Researcher: The target is a SnoaL-like domain-containing protein from Enterovibrio: MNTAVTEKENRSVVAAYFDALKSSDMTGLALLFDRSALWHQPGRNPFSGDKVGVGRVLAMLSRMQNATNNSYAIKRDGSLMTSGNLVSVPVHTTASSGNLSISMKGTHLFRIDGGYIMEVWLFSEDQKAEDTFWSV

The starting binder is a nanobody, numbered sequentially along its chain: DVQLVESGGGLVQPGGSLRLSCAASESVVSTYPMAWYRQGPGEQRELVAVIRRDGSIEYADSVKGRFTISRDNAKNMVYLLMSNLRPEDTAVYYCNRFPFEPWGQGTQVTVSS

Predicted complex (target, then binder):
Amino acid sequence: MNTAVTEKENRSVVAAYFDALKSSDMTGLALLFDRSALWHQPGRNPFSGDKVGVGRVLAMLSRMQNATNNSYAIKRDGSLMTSGNLVSVPVHTTASSGNLSISMKGTHLFRIDGGYIMEVWLFSEDQKAEDTFWSV
Amino acid sequence: DVQLVESGGGLVQPGGSLRLSCAASESVVSTYPMAWYRQGPGEQRELVAVIRRDGSIEYADSVKGRFTISRDNAKNMVYLLMSNLRPEDTAVYYCNRFPFEPWGQGTQVTVSS
Repeated sequence: MNTAVTEKENRSVVAAYFDALKSSDMTGLALLFDRSALWHQPGRNPFSGDKVGVGRVLAMLSRMQNATNNSYAIKRDGSLMTSGNLVSVPVHTTASSGNLSISMKGTHLFRIDGGYIMEVWLFSEDQKAEDTFWSV
Repeated sequence: DVQLVESGGGLVQPGGSLRLSCAASESVVSTYPMAWYRQGPGEQRELVAVIRRDGSIEYADSVKGRFTISRDNAKNMVYLLMSNLRPEDTAVYYCNRFPFEPWGQGTQVTVSS
């Protein structure tokens, strides 16, 4: 276990994830995830629930872009913070759908193993507002 | 830092074959996604093939059925067997430990009639 090197590499994997999102690099996104990665989408809205496997994660992200006319954006809003195989990232999410818009602070938590994203949790500062936005 | 050294390129006739090799300076081939990219004259670098930790493989449509990626975890090597080569396969081929820097210097493949 190379803890210092591993933590630096884990931060690099998460940085690459946000870079791939920014550039709409779906192939690069797919390479970053373990094929069986587990994504925990929070709340009580049509997108909520566990997504098992990279295919379902990418499908969800694509549906979110379609629902928001490609306005769905997640940006890092702070430093990538590591503890072992976990990386925590403050984020700012924005999106528009019809007359509604959302600007929401939150956190993404990633579990990395061997350079692969294995598990992701999302946290929102106001989950009810997010649920309302996604339910239209 | 992990160093990657590509070799095995050269001049080949259309329809011919080449085997490219990638030697990694550290034991990483069994753990990380290992990829081959290529960059043709005046073109952007494009993904050719990737092998994941679990052994699963993906190819670009342009090379599927003609190229084979493989690895030797004990020797920390990645290979690209290129068959039925075409002039449009002419490029510098790079090995990469996705998504990390640094890239290797690459190895030139030239397919000419």

Modeller: All structures and binding effects here come from computational prediction, not laboratory measurement.

Researcher: What is the binding consequence of the nanobody substitutions R52L/R53Y/D54E?

Modeller: A large predicted decline. In the starting CDR2 loop, Arg52 hydrogen-bonds to the backbone of target Ala30 and Phe33, Arg53 forms salt bridges with target Asp34 and Asp113, and Asp54 pairs with target Arg35. The variant cannot be placed reliably, probably because leucine and tyrosine cannot reproduce the arginines' bonds. The starting design remains the template, the sequence we build on.

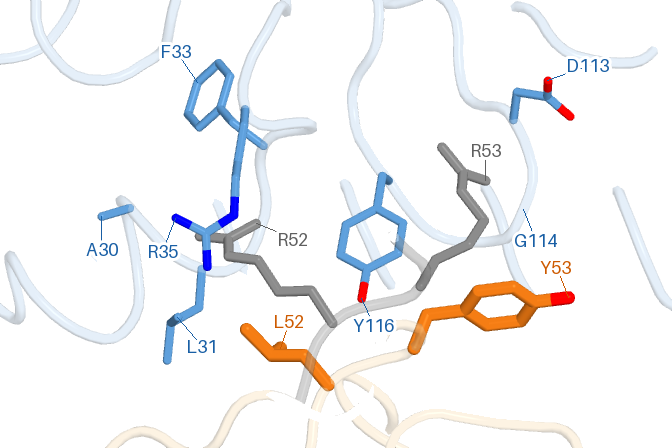
R53Y and R52L near target Phe33, Arg35 and Asp113, with old side chains in gray, new ones in orange and target residues in blue. In every panel, a dashed line is a polar contact in that particular model; only those that persist from model to model count as bonds in the text.

Researcher: Tell me if T31S/R53F/F98L compromises binding.

Modeller: Yes, predicted binding is severely compromised, and no dependable complex emerges. Binder Thr31 only grazes the target, but Phe98 in CDR3 rests against target Gly28, Leu31 and Leu32. Leucine offers that helical patch less surface, and phenylalanine at binder position 53 has no charge for the target's aspartates. Either loss could contribute.

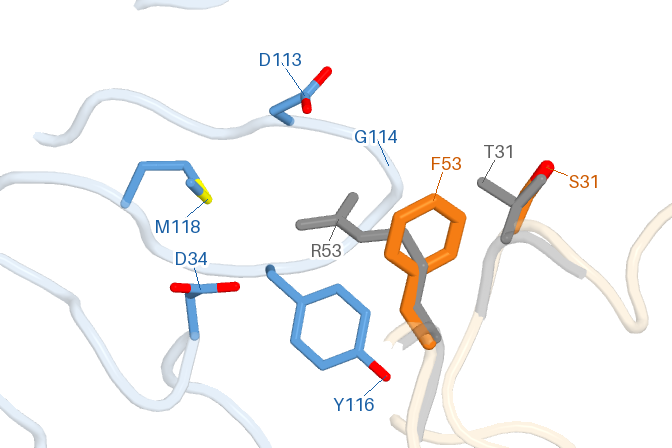
R53F and T31S, overlaid on the template's pose, near target Asp34, Asp113 and Tyr116.

Researcher: Is Y32N/R52N/F98I a poorer binder than the template?

Modeller: Yes, it is predicted to be far poorer, and its placement is uncertain. Binder Tyr32 in CDR1 hydrogen-bonds to target Glu9 and lies over target Gly114 and Gly115, whose lack of side chains lets a ring come close. Asparagine may be too short to replace either this tyrosine or binder Arg52, and Phe98 loses its ring as well.

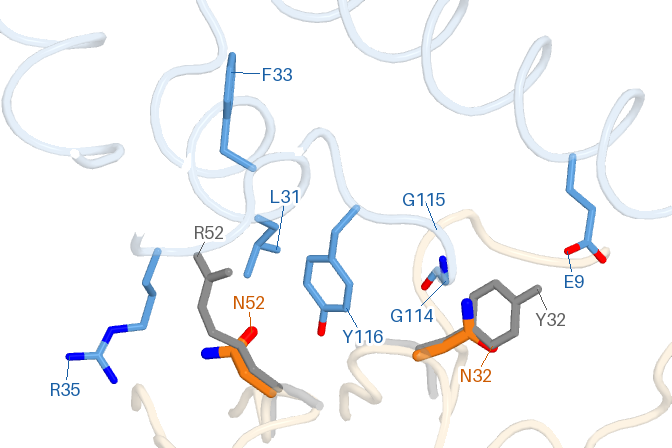
R52N and Y32N, overlaid on the template's pose, near target Glu9, Phe33 and Gly114.

Researcher: Assess whether Y32V/D54N/F100L damages binding.

Modeller: It does; modelled binding suffers badly, leaving no trustworthy structure. Valine lacks binder Tyr32's ring and hydroxyl, and Asn54 lacks the charge that paired with target Arg35. Binder Phe100, which lies against target Glu9, Ser12 and Val13, also shrinks. These effects cannot be separated here.

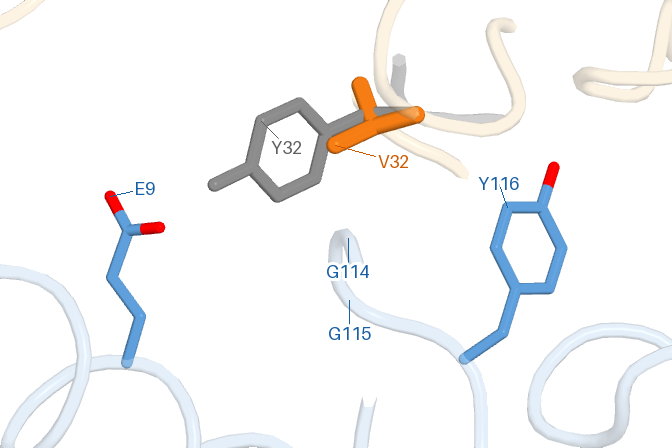
Y32V, overlaid on the template's pose, near target Glu9, Gly114 and Gly115.

Researcher: If S56G/F100L were the only difference from the template, would binding remain the same?

Modeller: No, it is predicted to increase, and this becomes the template. The contacts don't explain the gain. Binder Gly56 only brushes target Arg35, where serine rested against it, and Leu100 keeps target Glu9 while giving up Ser12 and Val13. Binder Arg52 also now sits close to the like charge of target Arg35. Still, F100L alone looks unlikely to explain the previous decline.

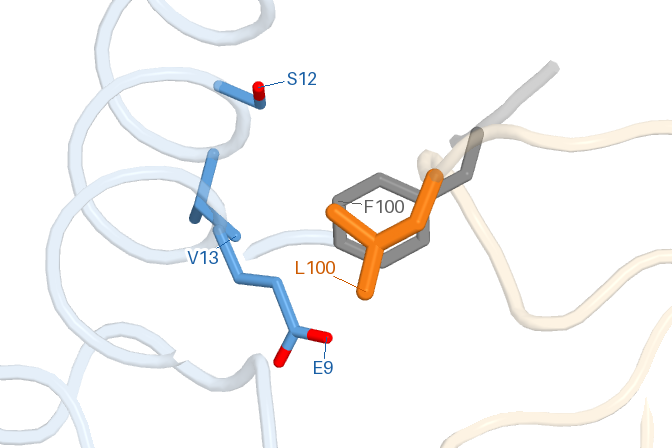
F100L beside target Glu9, Ser12 and Val13.

Researcher: Briefly, what does Y32R/P33A/G56D do to binding?

Modeller: A steep predicted decline, despite new salt bridges from binder Arg32 to target Glu9 and from binder Asp56 to target Arg35. The tyrosine's contact with the target glycines disappears, Ala33 scarcely reaches target Tyr116 where proline sat against it, and binder Arg53 loses its bridge to target Asp34. Added charge pairs apparently cannot repay those losses.

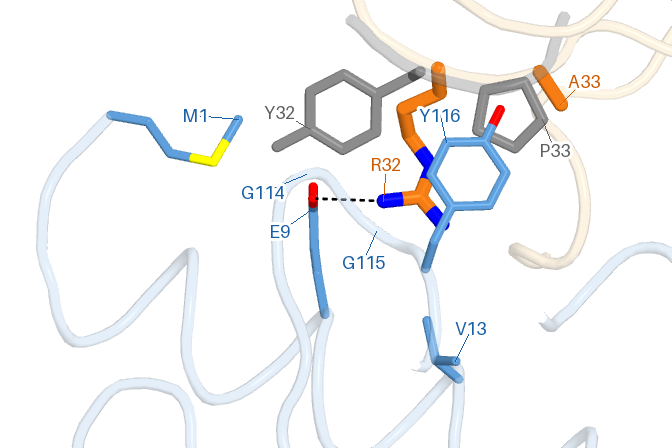
Y32R and P33A near target Glu9, Gly114, Gly115 and Tyr116.

Researcher: Tell me if Y32F/R52K compromises binding.

Modeller: Yes, heavily in the prediction, with no settled binding arrangement. Both substitutions are conservative, but phenylalanine lacks the hydroxyl that bonds to target Glu9, and lysine lacks the flat guanidinium group suited to bonding with target Phe33's backbone alongside Arg35. Keeping only the ring and the charge seems insufficient, though either substitution could dominate.

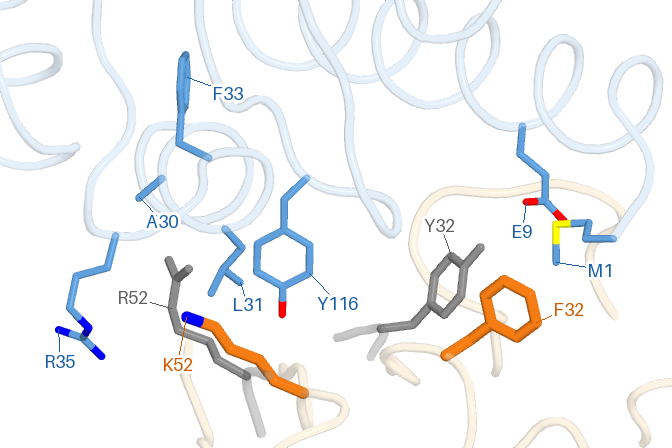
R52K and Y32F near target Glu9, Phe33 and Arg35.

Researcher: Is P33K/I57T a poorer binder than the template?

Modeller: Yes, a poorer one by prediction. Binder Lys33 keeps proline's contact with target Tyr116, adds a hydrogen bond to it through its own backbone, and bonds to the backbone of target Leu31. Binder Thr57 loses isoleucine's faint contact with target Arg35. The contacts don't account for the drop, although partly burying a lysine's charge could cost more than its bonds return.

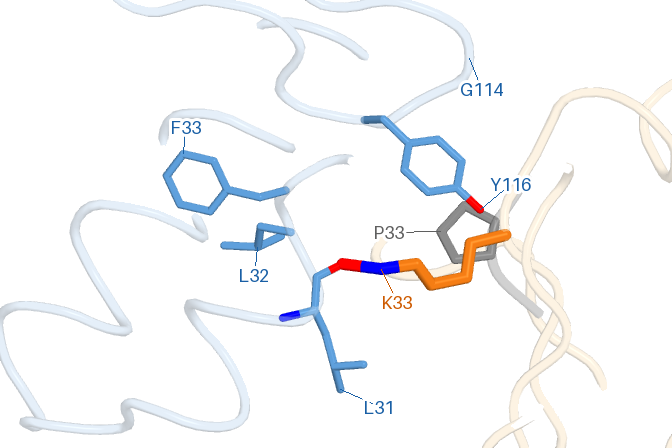
P33K beside target Leu31 and Tyr116.

Researcher: Assess whether Y32S/R97G/L100D damages binding.

Modeller: It does; expected binding suffers greatly, and the variant finds no convincing position. All the replaced binder residues meet target Glu9: Tyr32 by a hydrogen bond, Arg97 by a salt bridge and Leu100 by packing. The substitutions probably dismantle that cluster while bringing a repelling negative charge near the glutamate.

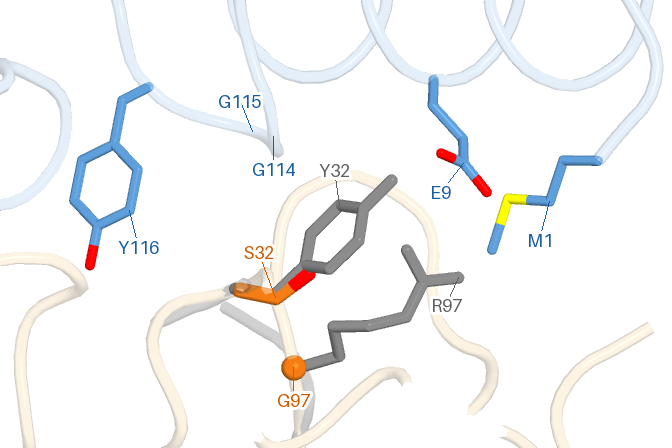
Y32S and R97G, overlaid on the template's pose, near target Glu9, Gly114 and Gly115.

Researcher: With P33V/I57T/F98Y as the only difference, would binding remain the same?

Modeller: No, computed binding increases, and this variant becomes the template. Binder Tyr98 keeps the ring against target Leu31 and Leu32, and also contacts target Gly28 and hydrogen-bonds to its backbone. Binder Val33 preserves the contact with target Tyr116 without adding charge, while Thr57 has no lasting contact. The new hydrogen bond is a plausible contributor, but no variant isolates it.

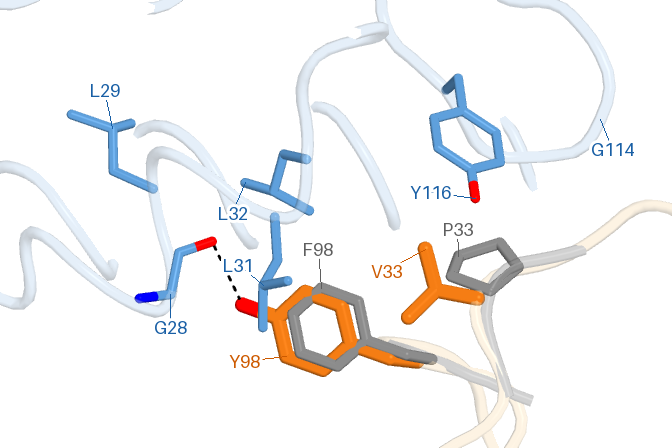
F98Y and P33V near target Gly28, Leu31, Leu32 and Tyr116.

Researcher: Sum up the binding consequence of T31S/R52I/Y98V.

Modeller: A large predicted decline, without a reliable complex to inspect. In the template, binder Arg52 and Tyr98 hydrogen-bond to the target backbone at Phe33 and Gly28, respectively. Isoleucine and valine side chains cannot do that, and valine probably covers less of the target's leucines.

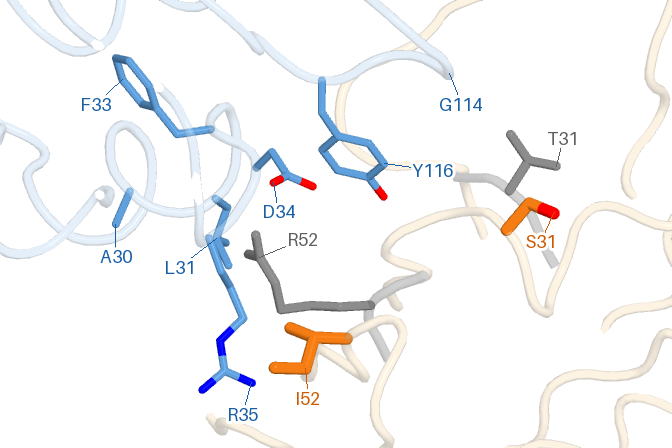
R52I and T31S near target Phe33, Arg35 and Tyr116.

Researcher: Tell me if E26M/R53W compromises binding.

Modeller: Yes, modelled binding falls sharply and the placement becomes doubtful. Binder Glu26 merely skims target Met1, so suspicion falls mainly on losing Arg53. Besides its salt bridges, that arginine hydrogen-bonds to target Asp113's backbone and lies against target Tyr116. Tryptophan offers bulk but no positive charge for this acidic patch.

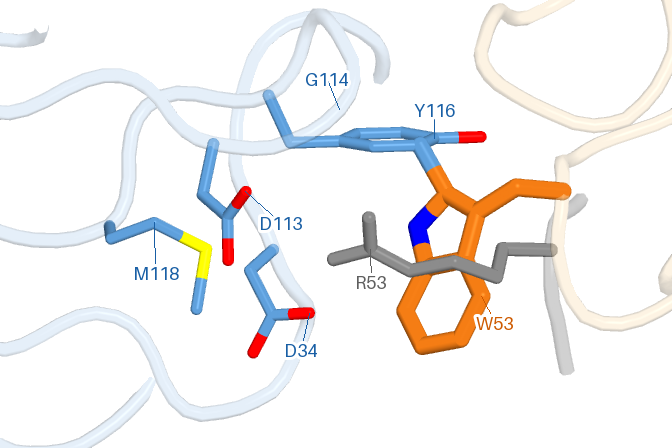
R53W near target Asp34, Asp113 and Tyr116.

Researcher: Is T31F/R53L a poorer binder than the template?

Modeller: Yes, much poorer in the prediction, with no clear docking position. Binder Thr31 has only glancing contact with target Gly114 and Tyr116, and a ring there might crowd them. More tellingly, leucine joins tyrosine, phenylalanine and tryptophan as an uncharged replacement for binder Arg53 that accompanies a large decline, though always alongside other substitutions.

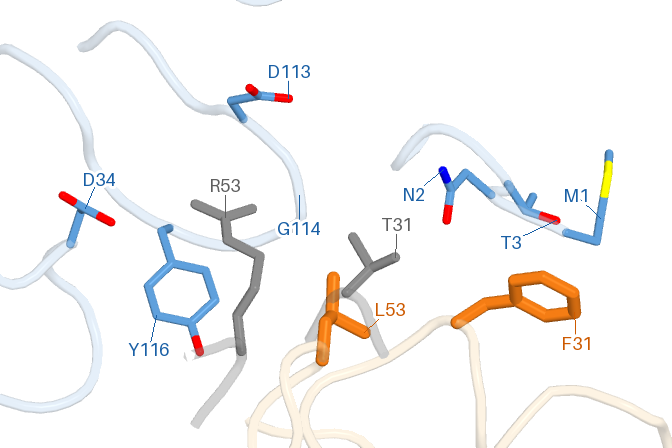
R53L and T31F near target Asp34, Asp113, Gly114 and Tyr116.

Researcher: Assess whether V28I/V33L/P99V damages binding.

Modeller: It doesn't; predicted binding improves, making this the template. Binder Leu33 keeps its contact with target Tyr116, hydrogen-bonds to it through its own backbone, and now reaches target Leu31. Binder Val99 retains proline's contacts with target Ala16 and Leu32 but not Val13. Binder Ile28, like valine, hardly meets target Met1, and Tyr32 loses its contact with that methionine. Leucine's longer nonpolar reach may explain the gain, though the credit cannot be assigned.

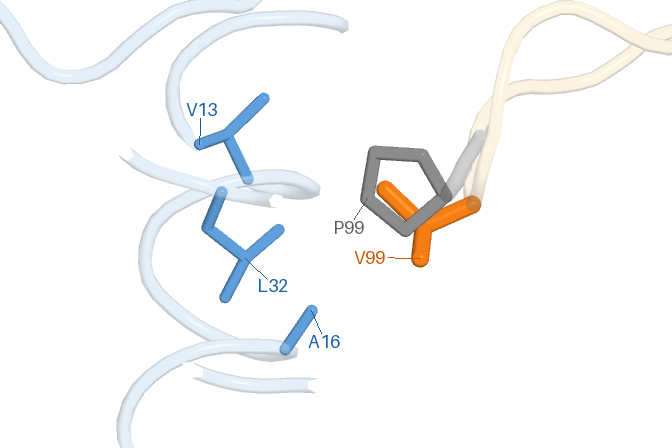
P99V beside target Val13, Ala16 and Leu32.

Researcher: If L33I/R52Y/R53F were the only difference, would binding remain the same?

Modeller: No, it is expected to decrease greatly, and the complex is left ill-defined. Isoleucine branches nearer the backbone and may fit target Leu31 and Tyr116 differently. The likelier cause is exchanging the binder's CDR2 arginines for rings, which cannot form salt bridges and may miss target Phe33's backbone.

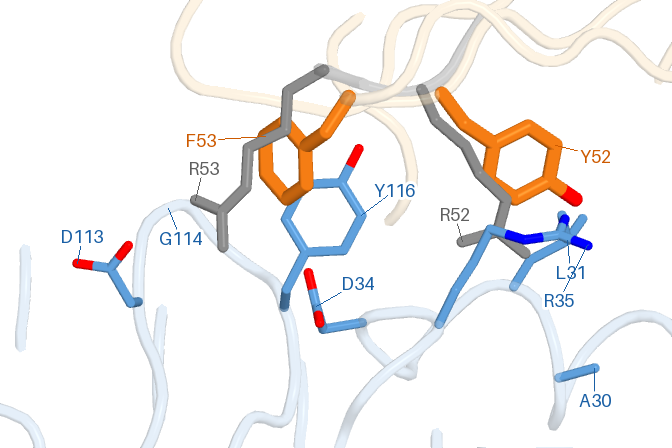
R52Y and R53F, overlaid on the template's pose, near target Asp34, Arg35 and Asp113.

Researcher: In short, what is the binding consequence of T31S/R52W?

Modeller: A large predicted decline, with no credible bound structure. Replacing binder Arg52 removes a like charge beside target Arg35, but probably sacrifices the bond to target Phe33's backbone too. Binder Thr31 is peripheral, so R52W is the stronger suspect, although T31S never appears alone.

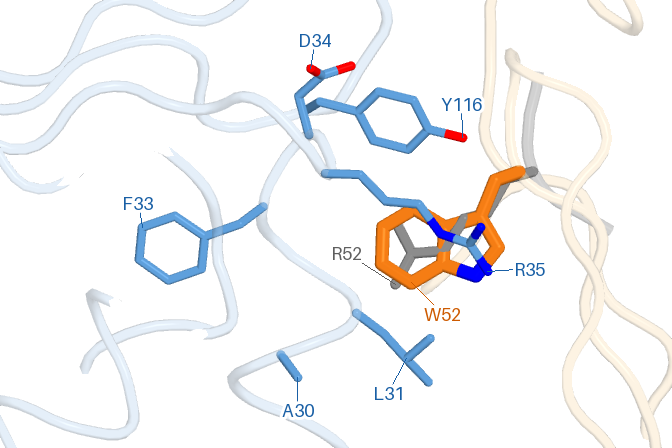
R52W near target Ala30, Phe33 and Arg35.

Researcher: Which design is best overall?

Modeller: The one carrying V28I/P33L/S56G/I57T/F98Y/P99V/F100L. It is predicted to bind far better than the start, with a confidently modelled interface.

Its sequence is: DVQLVESGGGLVQPGGSLRLSCAASESIVSTYLMAWYRQGPGEQRELVAVIRRDGGTEYADSVKGRFTISRDNAKNMVYLLMSNLRPEDTAVYYCNRYVLEPWGQGTQVTVSS

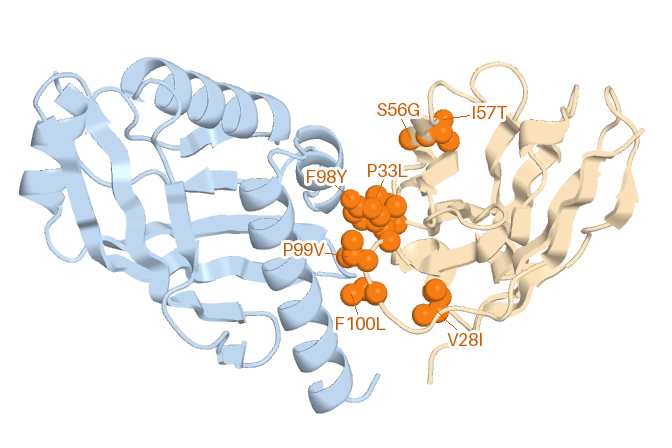
The final complex, with the target in pale blue, the binder in pale orange and side chains that differ from the start as orange spheres.

Researcher: What does this target want from a binder?

Modeller: The predictions favor conserved polar anchors. In the binder, these are Arg53 for target Asp34 and Asp113, Arg52 for target Phe33's backbone, and Tyr32 and Arg97 for target Glu9, with the tyrosine ring covering target Gly114 and Gly115.

Around them, the predictions favor uncharged side chains fitted to the surface: binder Leu33 against target Leu31 and Tyr116, Val50 against target Leu31, Tyr98 over the target's leucines and bonded to Gly28's backbone, Val99 by target Ala16 and Leu32, and Leu100 against target Glu9.

They disfavor hydrophobic replacements for the CDR2 arginines, losing Tyr32, lysine at binder position 33, aliphatic residues at 98, and an acid near target Glu9. Because substitutions come in groups, each preference is an inference, but every variant that replaces a polar anchor is predicted to bind far worse, even when it gains new salt bridges.